# Nanobody variants against a mycobacterial DUF732 protein

The target was a DUF732 domain-containing protein from Mycobacterium sp. 1245111.1.

Target sequence: MGATLTAIALQGLLWFSTPTAHADPIDDRFLAALQSRQITYKSAEAAIAAAHQVCTELGEGRTKADVAQEVIDRSGLDPYHAGYFVGASVGAYCPQFSD

Starting nanobody, numbered sequentially along the chain: QVQLQESGGGLVQAGGSLRLSCAASGRTDILKAMGWFRQAPGKEREFVAAIKLSDGITYDADSVKGRFAISRDNAKNTVYLQMNSLKPEDTAVYYCAAQRGRSLSPRTDYYQYWGQGTQVTVSS

Modelled complex:
């Protein structure tokens, strides 16, 4: 029983014991949606935080258009990708605002 | 071509409960969401709660969260607002609102159809 067999069992144990292997599925789907439209971000954490900010601003009564403009201003995304970011954020984290 | 009629308002003591109803009639097939707003004297109309008619997703204002619950009966084209633990600051005219869109925005301009309002008065 070489180190390779222990590594296979440890791969199962490492996979089982690593907290990041069970990251929030909503976050994973959100990040995948951004990647499907080639939206780049500084980090997964930054993208997720920005998505929650979208939801906070909509709950304060801001329009999706105004929130998308703020995304443009902060990120430099063009209007299409900023609108997609807002839609993906809403679908993931605040579906009460989805169309 | 869409009419909204509220009912169930009245006078109630603090700590009490009321249930408001809003019946939609006319071209109700175009409606995707319905909700409640309220307006106290000298104040702007404020969002209370809304519901998506298709799947029942709700959104409640922070000021009523845990005390008020919106629900729907699609067979009757009616939404309800159950109001519990009522406080004097809940005193207002309550307006039913409906929209052709699905976003449960707290903004009044998202809602195209409005009822005439029903008075709720909470005495101390």

All structures and binding effects described here were computed, and none was measured.

## CDR3 and CDR2 around target residues 95–99

The first variant combined Arg102→Lys, Ser103→Asn and Ser105→Thr in CDR3 and was predicted to boost binding. Lys102 lay against target Asp99 as the arginine had, keeping a positive charge near an acidic residue. Asn103, like the serine, touched target Phe97 and hydrogen-bonded to its backbone, while position 105 still only grazed that residue. These largely unchanged contacts did not explain the gain. All three replacements were carried forward, making this variant the template.

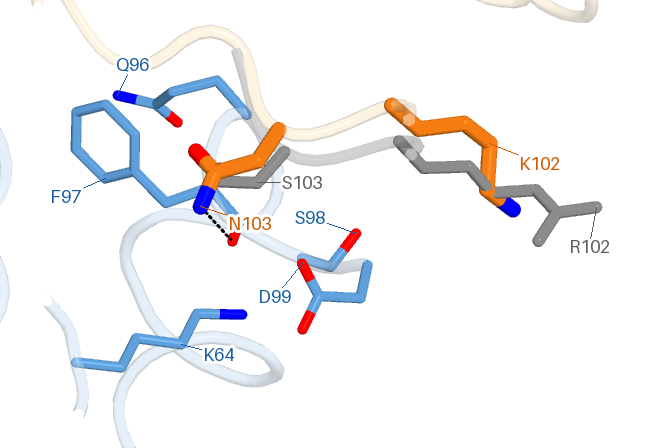
Ser103→Asn and Arg102→Lys near target Phe97, Ser98 and Asp99, with old side chains in gray, new ones in orange and target residues in blue. In every panel, a dashed line is a polar contact in that particular model; the description keeps to bonds found in a majority of the models.

Tyr59→Phe in CDR2, together with Asn103→Val, was predicted to be strongly deleterious. In the template, Tyr59 rested on target Gln96 and Phe97, and Asn103 bonded to the Phe97 backbone. The variant could not be placed reliably on the target. Both replacements removed a polar group, a hydroxyl and an amide respectively, and either loss could have mattered.

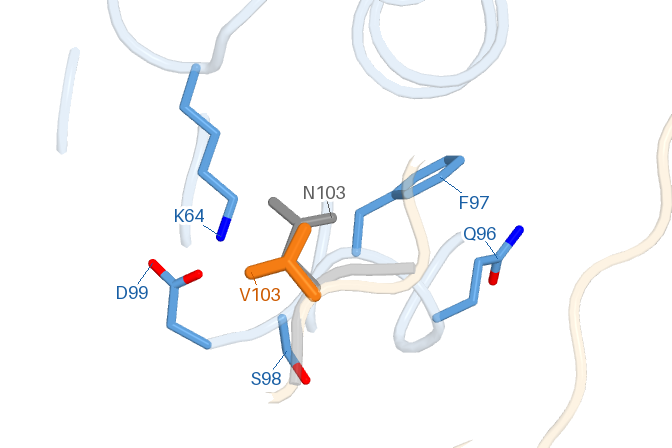
Asn103→Val, laid onto the template pose, near target Gln96, Phe97 and Ser98.

With Ile57→Leu alone, the modelled interaction became much weaker. Ile57 in CDR2 had sat against target Gln96, in a helix, whereas no dependable binding mode emerged with leucine. The two side chains are equal in size and similarly hydrophobic, which suggested that this spot depended on the shape of isoleucine, branched close to the backbone.

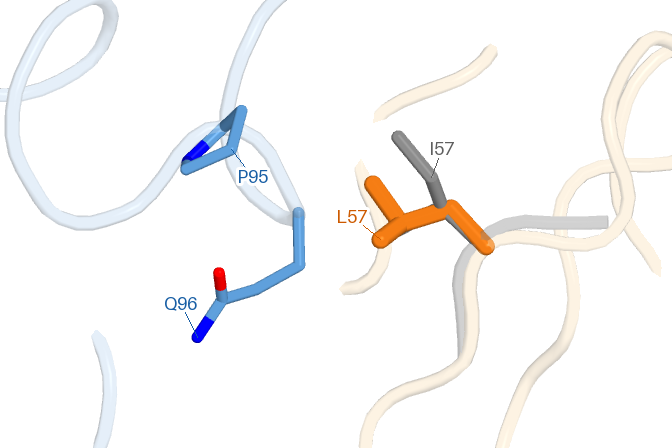
Ile57→Leu, overlaid on the template pose, beside target Pro95 and Gln96.

## CDR3 and its neighbors across the Gly61 and Gln96 sites

A CDR3 variant carrying Leu104→Arg, Thr105→Pro and Arg107→Ser underperformed severely in silico. Leu104 had contacted target Gln96 through both packing and a backbone-to-backbone hydrogen bond. Arg107 had bonded to the backbone of target Gly61 and lain across that loop residue and Thr63. The variant's position was unresolved. Serine is probably too short for the arginine's role, but the added charge at 104 or a proline constraining the loop could also have been responsible.

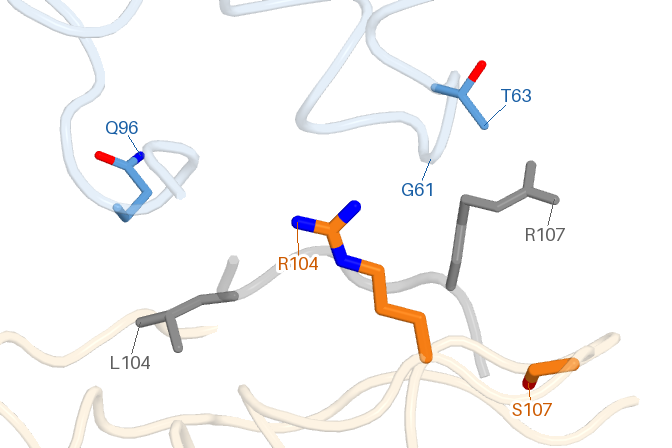
Arg107→Ser and Leu104→Arg, superimposed on the template pose, with target Gly61, Thr63 and Gln96.

Combining Ile57→Leu, Arg100→Asp and Lys102→Arg was predicted to diminish binding sharply. Binder Arg100 had no persistent target contact, and Lys102 had adjoined target Asp99, but the variant gave no trustworthy complex for comparison. Leu57 had already produced such a loss by itself, so little could be learned about the charge reversal at 100 or the return of arginine at 102.

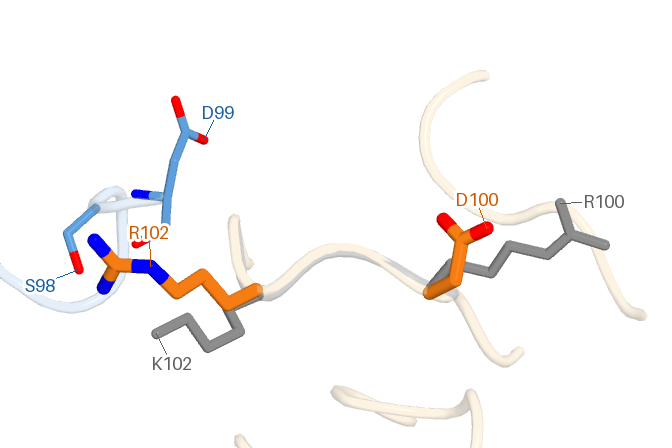
Lys102→Arg and Arg100→Asp, mapped onto the template pose, with target Ser98 and Asp99.

The pair Tyr59→Leu and Arg107→Lys made the modelled interaction far weaker. Neither the Tyr59 packing on target Gln96 and Phe97 nor the Arg107 bond to target Gly61 could be followed into the poorly defined complex. Leucine lacks the flat ring of tyrosine, and lysine keeps the charge of arginine without its broad, hydrogen-bonding guanidinium group. Their effects were not separable.

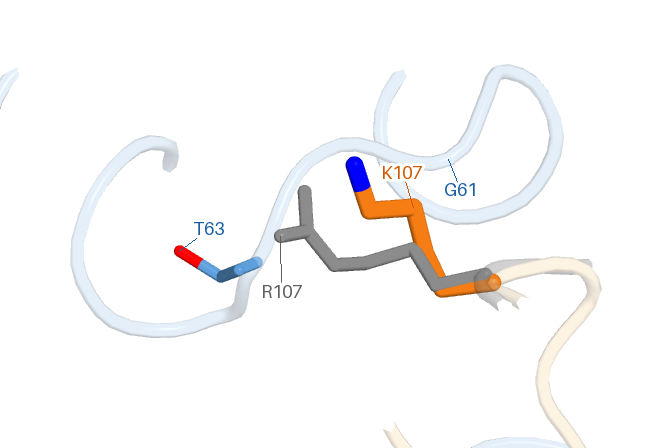
Arg107→Lys, laid onto the template pose, next to target Gly61 and Thr63.

Lys52→Ser, Tyr59→Gln and Pro106→Leu were together predicted to be highly deleterious. Lys52 in CDR2 had hydrogen-bonded to target Ser98 and the Pro95 backbone while leaning on Gln96. Pro106 in CDR3 had fitted against target Gly59 and Gly61, where the absence of side chains allows a close approach. No convincing arrangement was found for the variant, which had given up the lysine's reach, the tyrosine's ring and the proline's rigidity at once.

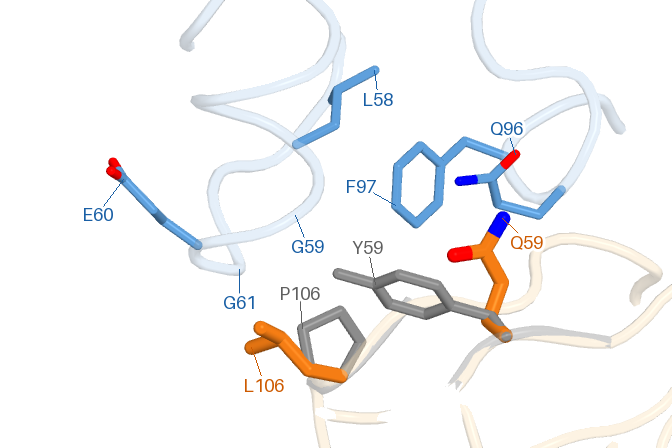
Pro106→Leu and Tyr59→Gln, overlaid on the template pose, with target Gly59, Gly61, Gln96 and Phe97.

## The margins of the CDR3 contact surface

The variant with Lys102→Arg, Thr105→Ser and Tyr110→Asp fell far below the template in silico. Tyr110 had only brushed target Thr63, and its replacement's surroundings were uncertain because the complex was ill defined. Arg102 and Ser105 had both been present in the starting design, which cast suspicion on Asp110. A new negative charge might suit this site poorly, given target Glu60 and Asp99, but that was not tested in isolation.

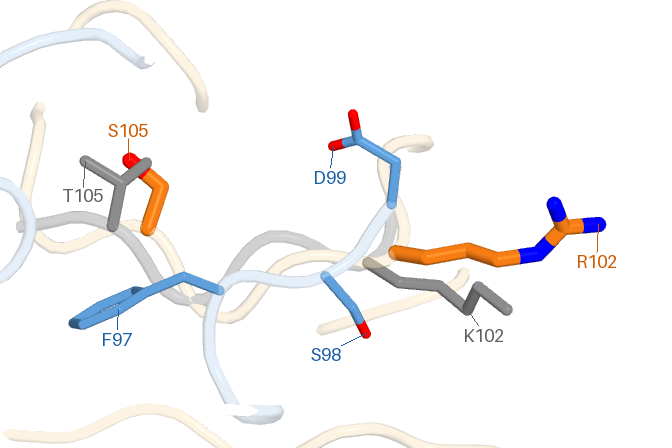
Lys102→Arg and Thr105→Ser, superimposed on the template pose, near target Phe97, Ser98 and Asp99.

On its own, Thr105→Arg was predicted to diminish binding greatly. Threonine had made only glancing contact with target Phe97, yet arginine left the nanobody without a well-supported placement. Since both serine and threonine had been accommodated, a plausible reading was that this position, between the contacting residues Leu104 and Pro106, needed a small side chain.

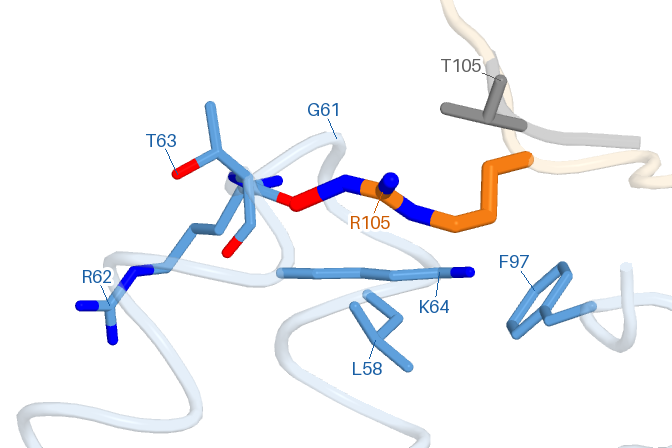
Thr105→Arg among target Leu58, Gly61, Arg62, Lys64 and Phe97.

Gln99→Lys in the binder's CDR3 was predicted to be strongly deleterious in this template. The glutamine had no lasting contact with the target, and the lysine variant did not settle into a credible complex. The replacement added a positive charge without removing any direct interaction, so the contacts offered no explanation.

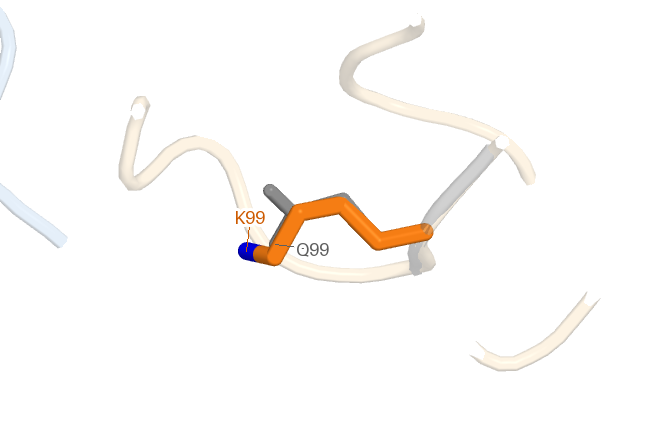
Gln99→Lys, laid onto the template pose, with no target residue close enough to be drawn.

The single replacement Arg107→Leu weakened the modelled interaction drastically. Arginine had spanned target Gly61 and Thr63 and hydrogen-bonded to the Gly61 backbone; with leucine, the binding geometry was undetermined. A shorter, purely hydrocarbon side chain cannot donate such a bond, which suggested that this target loop called for a long polar partner.

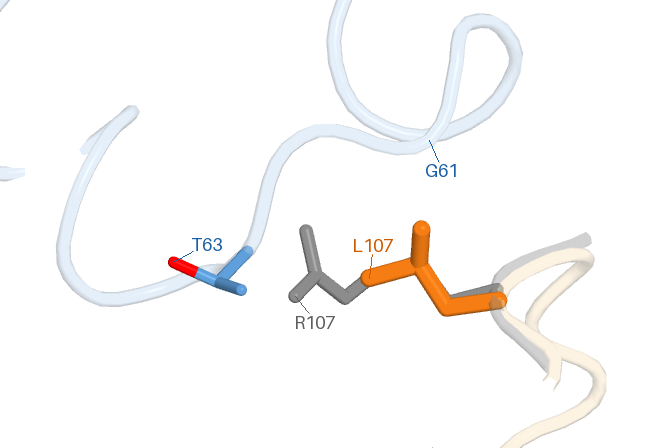
Arg107→Leu, overlaid on the template pose, beside target Gly61 and Thr63.

A variant bearing Lys52→Leu, Lys102→Arg and Thr105→Met underperformed by a wide margin in silico. It yielded no reliable complex. Leucine could not have reproduced the hydrogen bonds from the Lys52 side chain to target Pro95 and Ser98. Methionine also put a long side chain at 105, where arginine had fared badly, so the loss had more than one plausible source.

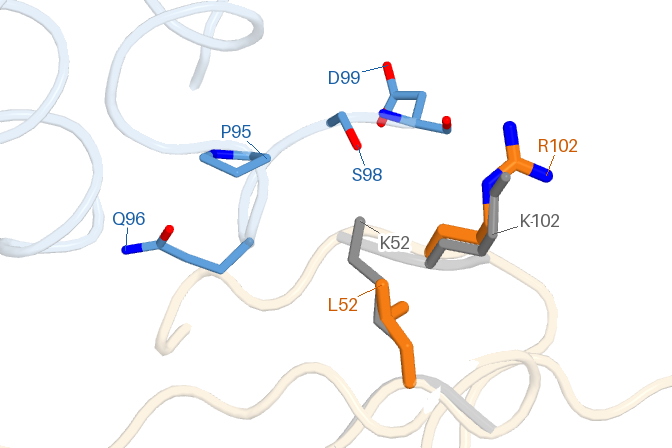
Lys102→Arg and Lys52→Leu, mapped onto the template pose, with target Pro95, Gln96, Ser98 and Asp99.

Lys102→Arg paired with Tyr110→Ser was predicted to be beneficial. Arg102 lay against target Asp99 as lysine had, and Ser110 gave up the tyrosine's faint contact with target Thr63. Binder Asn103 also lost its hydrogen bond to the target Phe97 backbone, indicating that this bond was dispensable. The contacts did not account for the gain or assign it to either replacement. Both were kept in the new template.

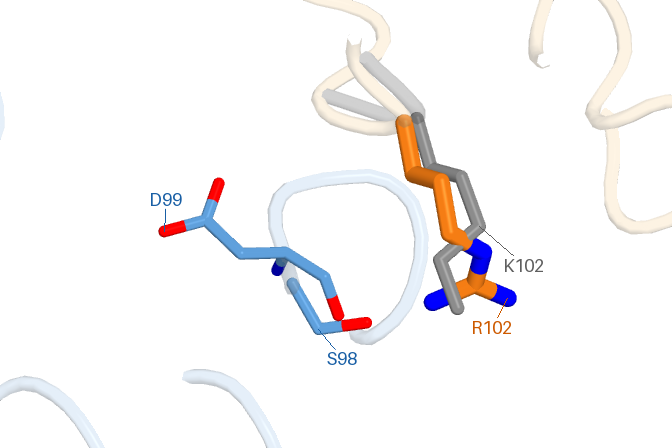
Lys102→Arg next to target Ser98 and Asp99.

## CDR2 and CDR3 along the target helices

Introducing Tyr59→Leu, Leu104→Ser and Arg107→Tyr was predicted to diminish binding severely. Tyr59 and Leu104 had both pressed against target Gln96, and Arg107 had engaged the target Gly61 loop. The variant's orientation could not be established. Smaller side chains at 59 and 104 might have left Gln96 poorly covered, although the loss of Arg107 could have been enough.

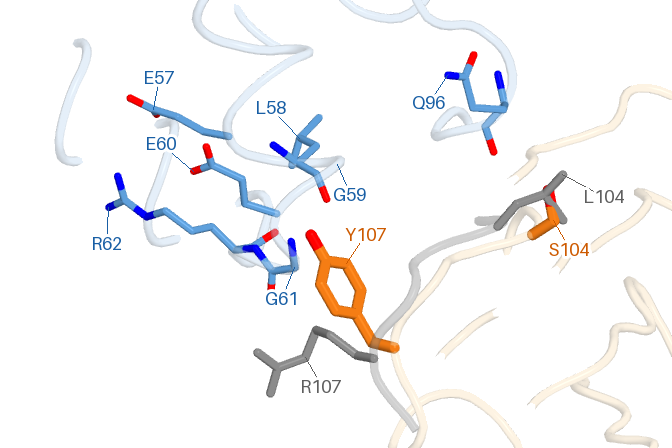
Arg107→Tyr and Leu104→Ser, laid onto the template pose, with target Gly59, Glu60, Gly61 and Gln96.

With Lys52→Asn, Thr58→Gln and Asn103→Ser, the modelled interaction again became much weaker. In this template, Lys52 bonded to the backbones of target Pro95 and Ser98 and to the Ser98 side chain. Binder Thr58 scarcely reached target Gln96, and Asn103 rested on Phe97. No firm placement was obtained. Ser103 had been tolerated in the starting design, so the shorter, uncharged Asn52 was a likelier cause, though Gln58 could not be excluded.

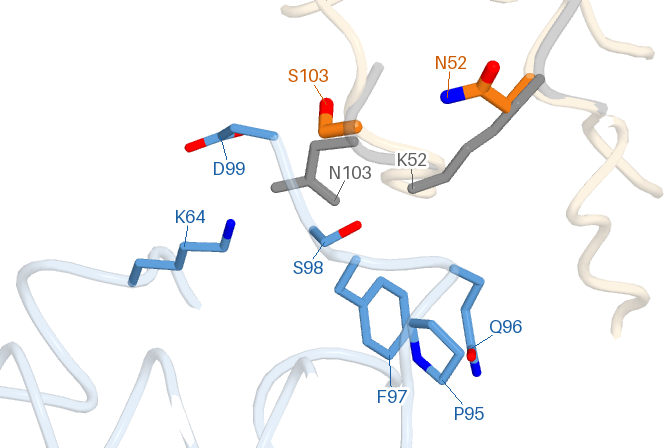
Asn103→Ser and Lys52→Asn, superimposed on the template pose, near target Pro95, Gln96, Phe97 and Ser98.

The binder replacement Gln99→Lys, now made alongside Arg102 and Ser110, outperformed the template in silico. Neither glutamine nor lysine contacted the target consistently, leaving the gain unexplained by direct interactions. The same replacement had been strongly unfavorable with Lys102 and Tyr110, so its effect may have depended on the rest of CDR3, or may reflect variability in the predictions. Lys99 was retained in the template.

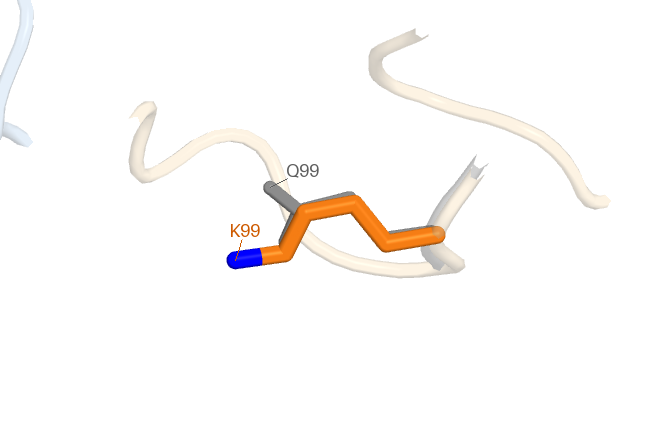
Gln99→Lys, with no target residue near enough to be shown.

Tyr59→Gln, Leu104→Ser and Pro106→Val in combination were predicted to be strongly deleterious. The template residues had supplied packing against target Gln96, Phe97, Gly59 and Gly61, whereas the variant had no well-defined bound position. Exchanging a ring and a hydrophobic side chain for polar groups, while freeing the backbone at 106, may have eroded that fit, but no single replacement could be blamed.

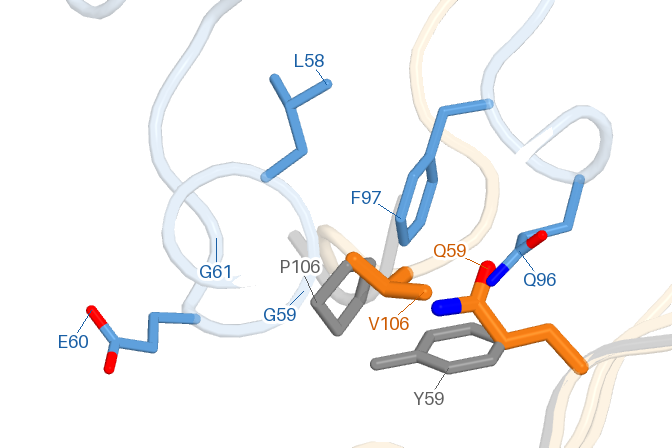
Pro106→Val and Tyr59→Gln, overlaid on the template pose, with target Gly59, Gly61, Gln96 and Phe97.

## The complete interface

The best design carried Gln99→Lys, Ser103→Asn, Ser105→Thr and Tyr110→Ser, with position 102 restored to arginine. It far outperformed the starting nanobody in silico, and its interface was predicted with confidence.

Final sequence: QVQLQESGGGLVQAGGSLRLSCAASGRTDILKAMGWFRQAPGKEREFVAAIKLSDGITYDADSVKGRFAISRDNAKNTVYLQMNSLKPEDTAVYYCAAKRGRNLTPRTDSYQYWGQGTQVTVSS

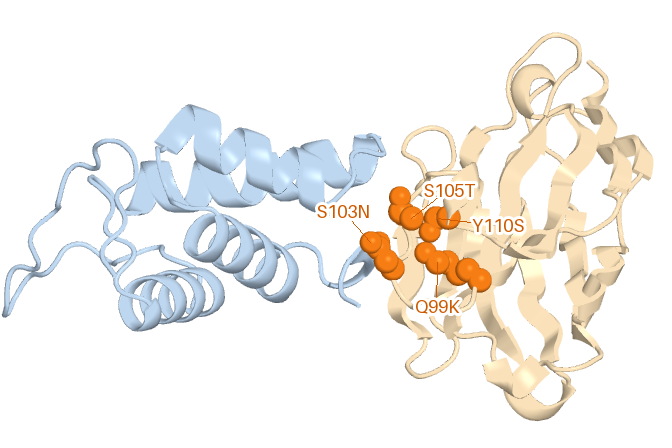
The whole final complex, with the target in pale blue, the binder in pale orange and side chains that differ from the start as orange spheres.

The predictions favored a binder that enclosed target Gln96 with Lys52, Ile57, Tyr59 and Leu104. This meant a long hydrogen-bond donor at 52 to reach target Pro95 and Ser98, a β-branched hydrophobe at 57, tyrosine at 59 against target Phe97 as well, and a hydrophobic residue at 104 with its backbone bonded to Gln96. At the target's Gly59–Thr63 segment, they favored compact Pro106 and the long, backbone-binding Arg107. The evidence was most direct for Ile57 and Arg107, since positions 52, 59, 104 and 106 were changed only in combinations.

Elsewhere, the favored designs had a basic residue at 102 facing target Asp99, to whose backbone Arg102 bonded in the final model, and small polar residues at 103 and 105 beside target Phe97. The predictions argued against leucine at 57 or 107, long side chains at 105 and, more tentatively, aspartate at 110. Gains came from changes that left the central contact residues intact, and Lys99 was favored only in the presence of Arg102 and Ser110.